User: Which surface does this small helical binder cover on its target, a DUF1798 family protein from Evansella?
Target: MNSSNERLKIITVKLQKMNKQALKNFEQYALNKTSADFQSEVKPFADEVNELANEWRSLATEFIYQAKPKYIQQTLIDNAHENMQIEAVTCFQGDTKRKRFMERNKSISFLLDGILSTLNEKQY
Starting binder: MLKFFEESGDPQLLLLAMYMASQSENDEEALELYKKVKKINPEVAKELKKFFKDNPQFKEVLKKIQ

Backbone model:
Amino acid sequence: MNSSNERLKIITVKLQKMNKQALKNFEQYALNKTSADFQSEVKPFADEVNELANEWRSLATEFIYQAKPKYIQQTLIDNAHENMQIEAVTCFQGDTKRKRFMERNKSISFLLDGILSTLNEKQY
Amino acid sequence: MLKFFEESGDPQLLLLAMYMASQSENDEEALELYKKVKKINPEVAKELKKFFKDNPQFKEVLKKIQ
């Protein structure tokens, strides 16, 4: 695996962890109808997710251009990137709708799993 | 992100609007965001304006709003 793909794998795993944390945040704030503090809770988490997601999008775009995997297209990369940015903020808001949140969270998880599976196949 | 915000009208957008404003590179981006938020949901815009009042970085944006 080249260094670009190794970095992509590392960041994808980090984003999987952030996606799980976002679900915990949703369960804490949205279900309990409490609001997070913007400066101390929302912004630091969202900044970290956005930094990772921006680098991830760049590396994932390069990866699919080179490897041309059958089931992963640029539009899926772009959608996951946007969904991660939206989730990183809305997971803290007490009136976030459960159905919309869960659909986004599952969509992110599915694509991140797909990236890792494809990377592991190309290693072999 | 801005497209998602424009397509929604849900009160859950306040934190998203605050985050987008805090990421603005200049006053014109923050002002444009405020105008779009106000068109979509005036109650969210009212709360966004309060956020601007509490943060010195939006002092000039506030003058342009009124």

Expert: It covers a mostly helical face, where the target's nonpolar Phe38, Val42, Ala46, Ile86, Val89 and Phe92 lie among polar residues such as Asp47, Asn50 and loop residue Gln93. The binder's second helix makes most of the contacts. All structures and binding effects here are predicted, not measured.

User: What does L14M+L16Q do? Binder Leu14 grazes target Gln93, and Leu16 rests on target Val89.

Expert: Predicted affinity falls, and no reliable pose emerges. Putting polar glutamine against nonpolar Val89 may be the cost, though the swaps cannot be separated.

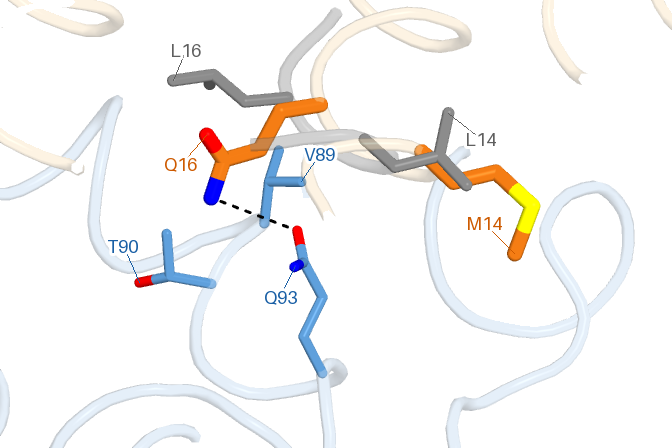
L14M+L16Q near target Val89, Thr90 and Gln93, with old side chains gray, new ones orange and target residues blue. The close-ups each come from a single predicted structure, whose polar contacts are dashed; the discussion ignores those that don't recur across predictions.

User: Back on the starting binder, what about L15Q+Y19P? Leu15 packs against target Val42, Phe92 and Gln93. Tyr19 lies against target Phe38, Lys43, Ala46 and Val89 and hydrogen-bonds to Asp47 and Asn50.

Expert: This design is expected to be a weaker binder. It docks differently, with Gln15 making no lasting contact and Pro19 meeting target Glu82 and Ile86. Both swaps remove nonpolar surface, and proline probably distorts the helix.

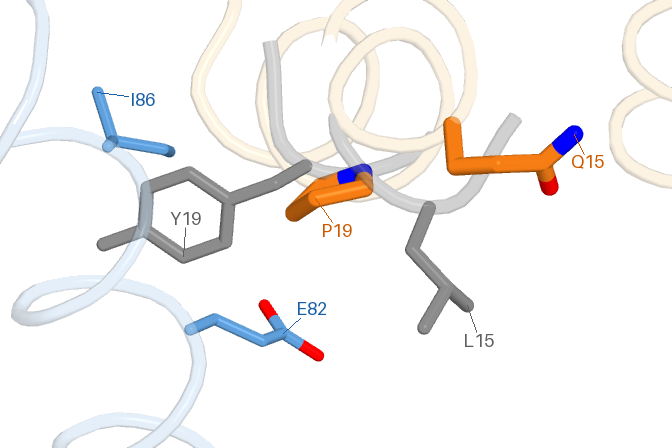
L15Q+Y19P near target Glu82 and Ile86, with the old binder overlaid on the new pose.

User: And P11T+Y19Q? Binder Pro11 has no steady contact, while Tyr19 has that network around target Asp47.

Expert: Predicted affinity falls sharply, with no dependable pose. Glutamine can hydrogen-bond, but probably cannot replace the ring's broad packing. Thr11's share is unknown.

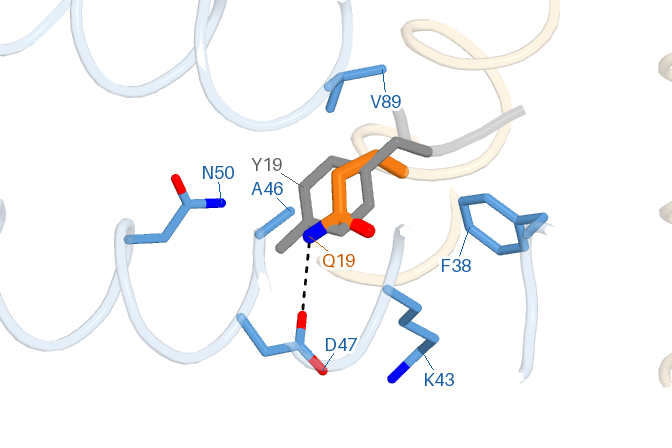
Y19Q beside target Phe38, Ala46, Asp47 and Asn50.

User: How does L16F+Y19L fare? Both original residues touch target Val89.

Expert: A much weaker binder is expected, and its placement is uncertain. Leucine lacks tyrosine's reach and hydroxyl, and Phe16 may crowd the interface, so nonpolar character alone seems insufficient.

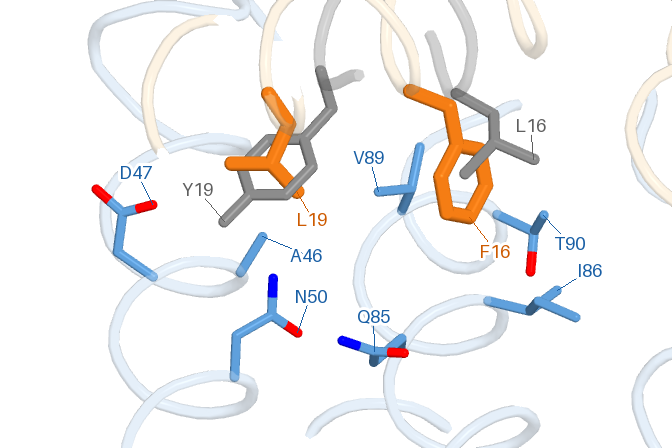
L16F+Y19L near target Asp47, Ile86, Val89 and Thr90.

User: What about Q12K+F51R? Binder Gln12 touches target Asp95 and makes a backbone hydrogen bond with Gln93. Binder Phe51 packs against target Phe38.

Expert: There is a large fall in predicted affinity, and no trustworthy pose. Arg51 replaces an aromatic partner with a charge, while Lys12 may be repelled by target Lys97 and Arg100.

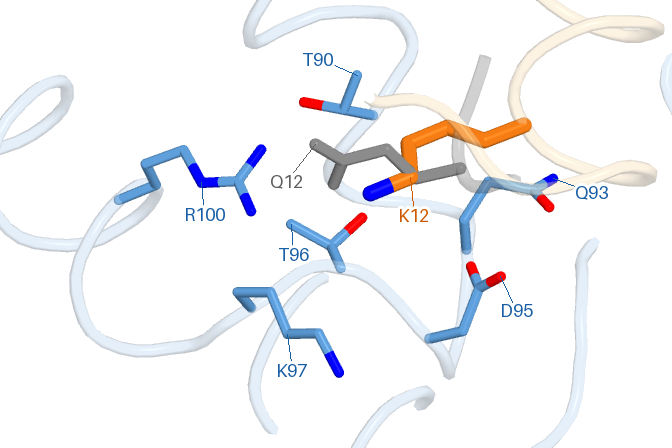
Q12K near target Gln93, Asp95, Lys97 and Arg100.

User: Does K35F matter? Lys35, in the binder's third helix, has no lasting target contact.

Expert: Predicted affinity is essentially unchanged. Phe35 also stays clear of the target, which probably explains why. Binder Asn55 gains a hydrogen bond to target Gln39, but the starting binder remains the best design so far.

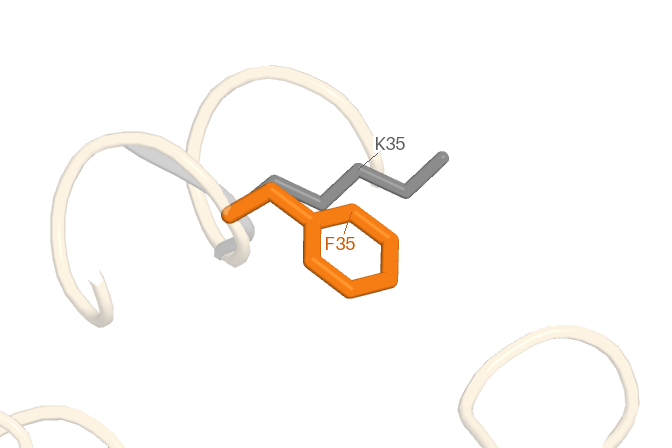
K35F, with no target residue close enough to draw.

User: And F4Y+Y19N? Binder Phe4 leans on target Ile86 and Arg104, and Tyr19 spans from target Phe38 to Asn50.

Expert: Predicted affinity falls steeply, leaving no credible pose. Asparagine is probably too short to fill the tyrosine's place, though Tyr4's added hydroxyl could also contribute.

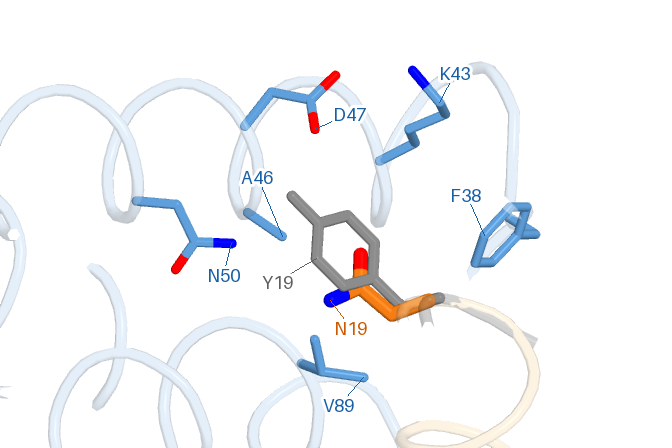
Y19N overlaid on the earlier pose, near target Phe38, Asp47 and Asn50.

User: What happens with P11G alone? Pro11 sits near the start of the binder's second helix without a steady target contact.

Expert: Predicted affinity rises, making this the best design so far. Gly11 forms backbone hydrogen bonds with target Gln93 and Asp95, while binder Gln12 and Leu15 lose theirs with Gln93. Gln12 now touches target Thr90, and binder Asn55 bonds to target Gln39. Removing proline's ring frees a backbone NH and likely lets the helix settle against the target's loop.

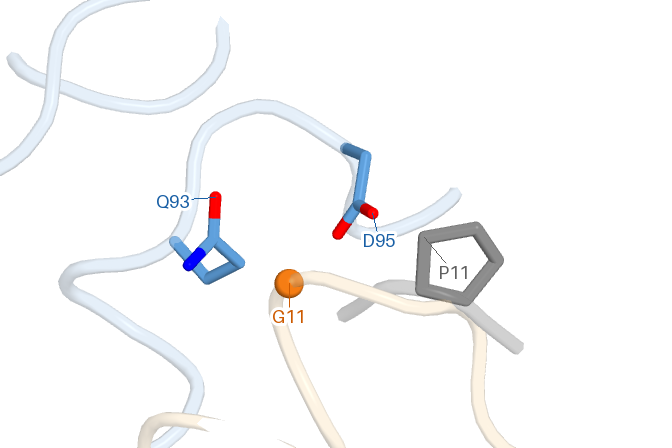
P11G beside target Gln93 and Asp95.

User: Keeping Gly11, what does Q12S+Y19N do? Binder Gln12 touches target Thr90 and Gln93 and hydrogen-bonds to Thr96. Tyr19 still bonds to target Asp47 and Asn50.

Expert: It is expected to be a far weaker binder. Ser12 bonds to target Asp95 and Thr96, but Asn19 retains only packing against Phe38 and Val89. Binder Gln23 also loses its bond to Asp47. Losing the links to that acid is a plausible cause.

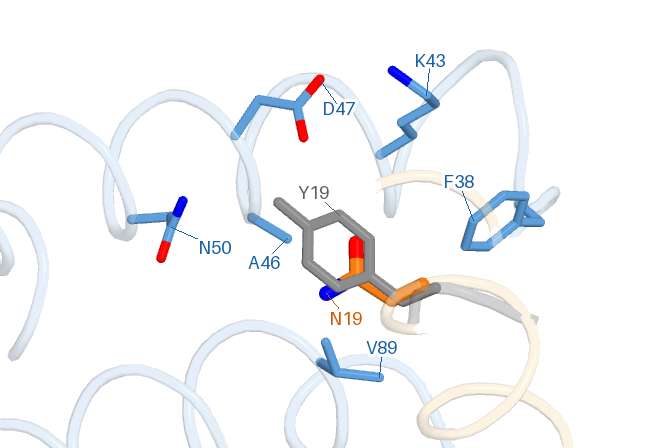
Y19N near target Phe38, Asp47, Asn50 and Val89.

User: And M1Y+G11N? Binder Met1 touches target Ile86, and Gly11 has its backbone bonds with Gln93 and Asp95.

Expert: Predicted affinity falls a long way. Tyr1 finds no steady partner, and binder Asn55 loses target Gln39. Yet Asn11 packs against and bonds to both Gln93 and Asp95, so the contacts do not readily explain so large a loss.

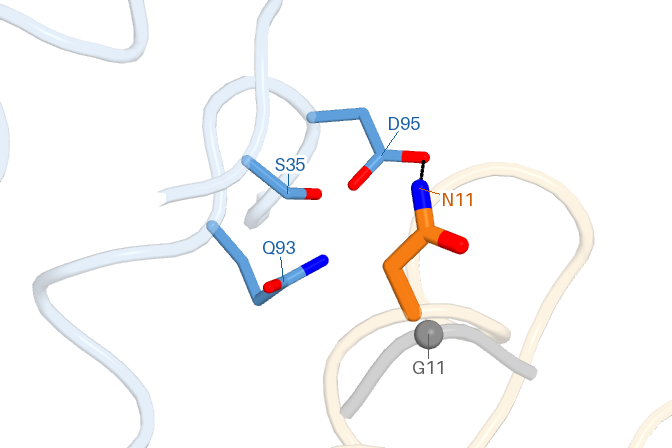
G11N near target Ser35, Gln93 and Asp95.

User: What about L15Y+N55D? Binder Leu15 nestles among target Val42, Val89, Phe92 and Gln93, and Asn55 bonds to target Gln39.

Expert: A weaker binder is expected. Tyr15 reaches target Phe38 and the backbone of Ala36 but leaves Val89 and Phe92. Asp55 loses contact, and binder Tyr19 loses its bond to Asn50. The larger ring may fit leucine's hollow poorly.

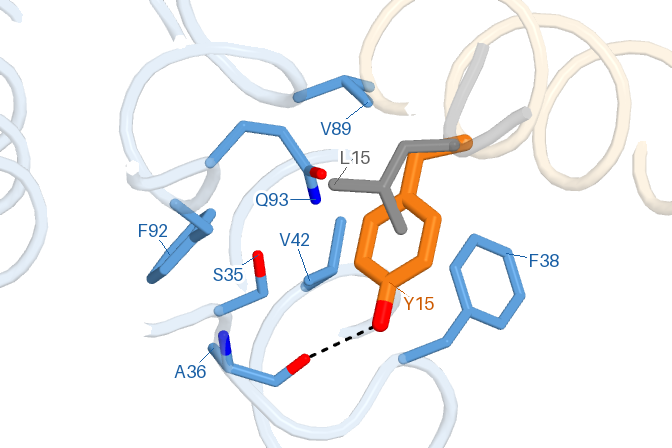
L15Y among target Ala36, Phe38, Val42, Val89 and Phe92.

User: How about L16V+Q23V? Binder Leu16 covers target Val89 and Thr90, and Gln23 bonds to target Asp47.

Expert: Predicted affinity falls. Val16 keeps only Val89, and Val23 merely brushes Asp47. The bonds from binder Gly11 to Asp95 and Tyr19 to Asn50 also go. Valine is shorter, favors helices less and has no side-chain hydrogen bond to offer, any of which could matter.

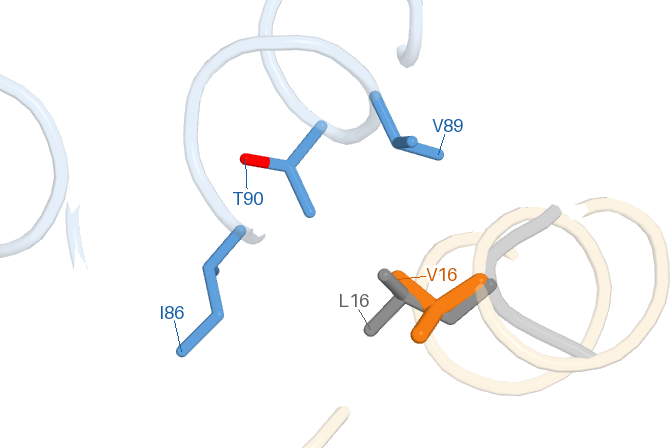
L16V near target Ile86, Val89 and Thr90.

User: And L15E+Y19I? Binder Leu15 sits against target Val42 and Phe92, and Tyr19 bonds to Asp47 and Asn50.

Expert: This is expected to be a much weaker binder. Glu15 touches target Phe38 and bonds to Gln93, but leaves the hollow. Ile19 packs against Phe38, Lys43 and Ala46 without hydrogen bonds, and binder Leu16 loses Val89. A charge at a nonpolar site and the missing tyrosine probably both hurt.

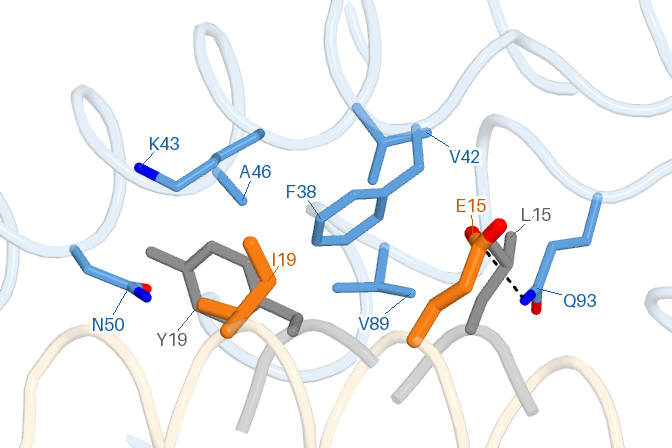
L15E+Y19I near target Phe38, Val42, Lys43, Ala46 and Gln93.

User: What does S8M+S22T do? Ser8, in a binder loop, has no steady contact, and Ser22 only skims target Phe38 and Lys43.

Expert: Predicted affinity rises, so both swaps join Gly11 in the best design so far. Met8 packs against target Thr90, which binder Phe4 leaves, and Thr22 against Phe38 and Lys43. Binder Met1 and Lys3 also engage target Glu82. The added nonpolar bulk probably fills gaps, though neither swap can take sole credit.

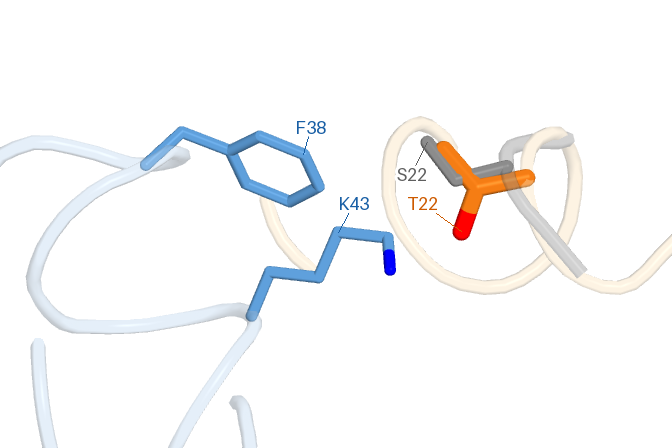
S22T beside target Phe38 and Lys43.

User: From there, what about F4L+Q12K? Binder Phe4 rests on target Glu82 and Ile86. Gln12 hydrogen-bonds to Thr96 and the backbone of Thr90 and Gln93.

Expert: The result is expected to be a weaker binder. Leu4 keeps only Ile86, and binder Met1 and Lys3 lose their bonds to Glu82. Lys12 still packs against those target residues but makes none of glutamine's hydrogen bonds. An amide both donates and accepts, which may suit this loop better.

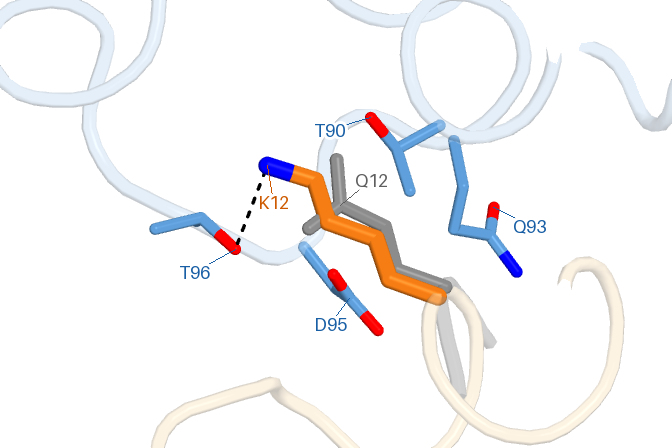
Q12K near target Thr90, Gln93, Asp95 and Thr96.

User: And K3E? Binder Lys3 forms a salt bridge with target Glu82.

Expert: Predicted affinity holds about level, even though Glu3 puts like charges close together. The bridge apparently contributes little, perhaps because water screens it. Lys3 stays.

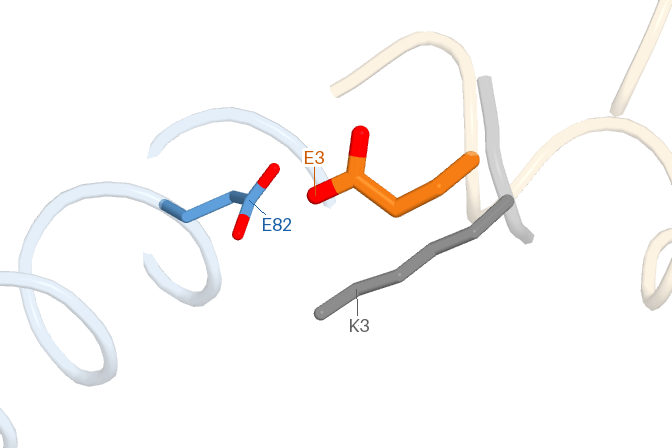
K3E beside target Glu82.

User: What about M1S? Binder Met1 packs against target Gln85 and Ile86 and has a backbone hydrogen bond with Glu82.

Expert: Predicted affinity hardly moves. Ser1 just grazes Glu82, and the Lys3 salt bridge disappears, as do the backbone bonds of binder Asp10 and Gly11 with target Asp95. These contacts seem dispensable, but the swap is not kept.

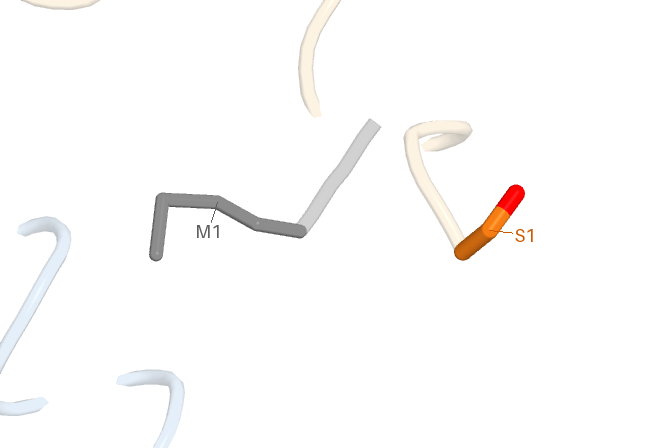
M1S with the old binder overlaid on the new pose and no target residue close enough to draw.

User: And M8L+M20L? Binder Met8 lies on target Thr90, while Met20 has no lasting target contact.

Expert: A stronger binder is expected, and both swaps are kept. Leu8 still lies on Thr90, and Leu20 stays off the target. Binder Gln12 gains contact with target Lys97 and the backbone of Thr96, while Asp10 and Gly11 lose their bonds with Asp95. Less flexible leucines may steady the binder, but the contacts leave the cause open.

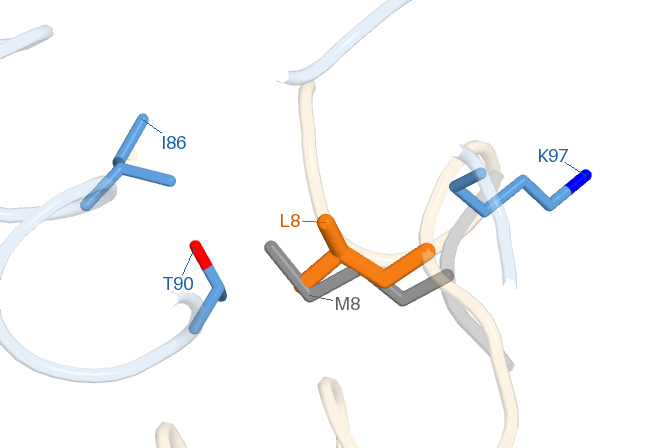
M8L near target Ile86, Thr90 and Lys97.

User: Which design is best overall?

Expert: That one, carrying S8L+P11G+M20L+S22T. It is expected to be a far stronger binder than the start, and its interface is modelled with confidence, including a salt bridge from binder Glu7 to target Arg100.
Final binder: MLKFFEELGDGQLLLLAMYLATQSENDEEALELYKKVKKINPEVAKELKKFFKDNPQFKEVLKKIQ

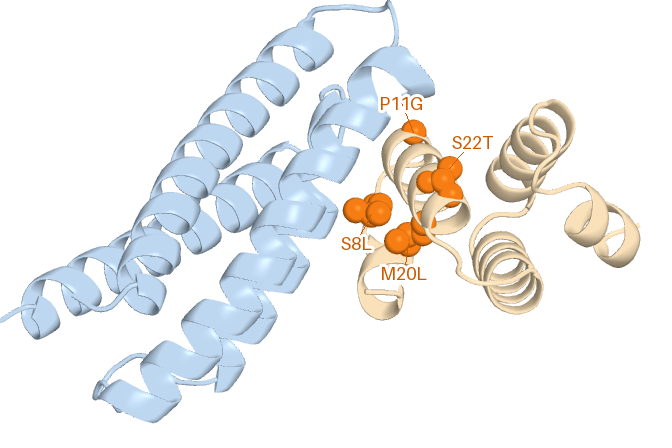
The final complex, with the target pale blue, the binder pale orange and side chains that differ from the start as orange spheres.

User: So what does this target want from a binder?

Expert: The predictions favor an interface carried by the second helix. Tyr19 packs between target Phe38, Ala46 and Val89 and, with Gln23, hydrogen-bonds to Asp47. Every design replacing it is expected to be weaker, though each carries another swap. Leucines at 15 and 16 suit target Val42, Phe92 and Val89, while binder Met18 and Phe51 cover target Phe38 and Phe4 covers Ile86.

At the target's loop, the predictions favor glycine over proline at binder position 11, the only gain traced to a single swap, and glutamine at 12. Leu8 against target Thr90, Thr22 against Phe38 and Lys43, and noncontacting Leu20 are supported only through paired swaps.

They argue against proline in the middle of the second helix, polar or charged replacements at 15, 16 and 51, and lysine at 12. Little predicted affinity comes from adding an aromatic ring away from the interface or preserving the salt bridge to target Glu82.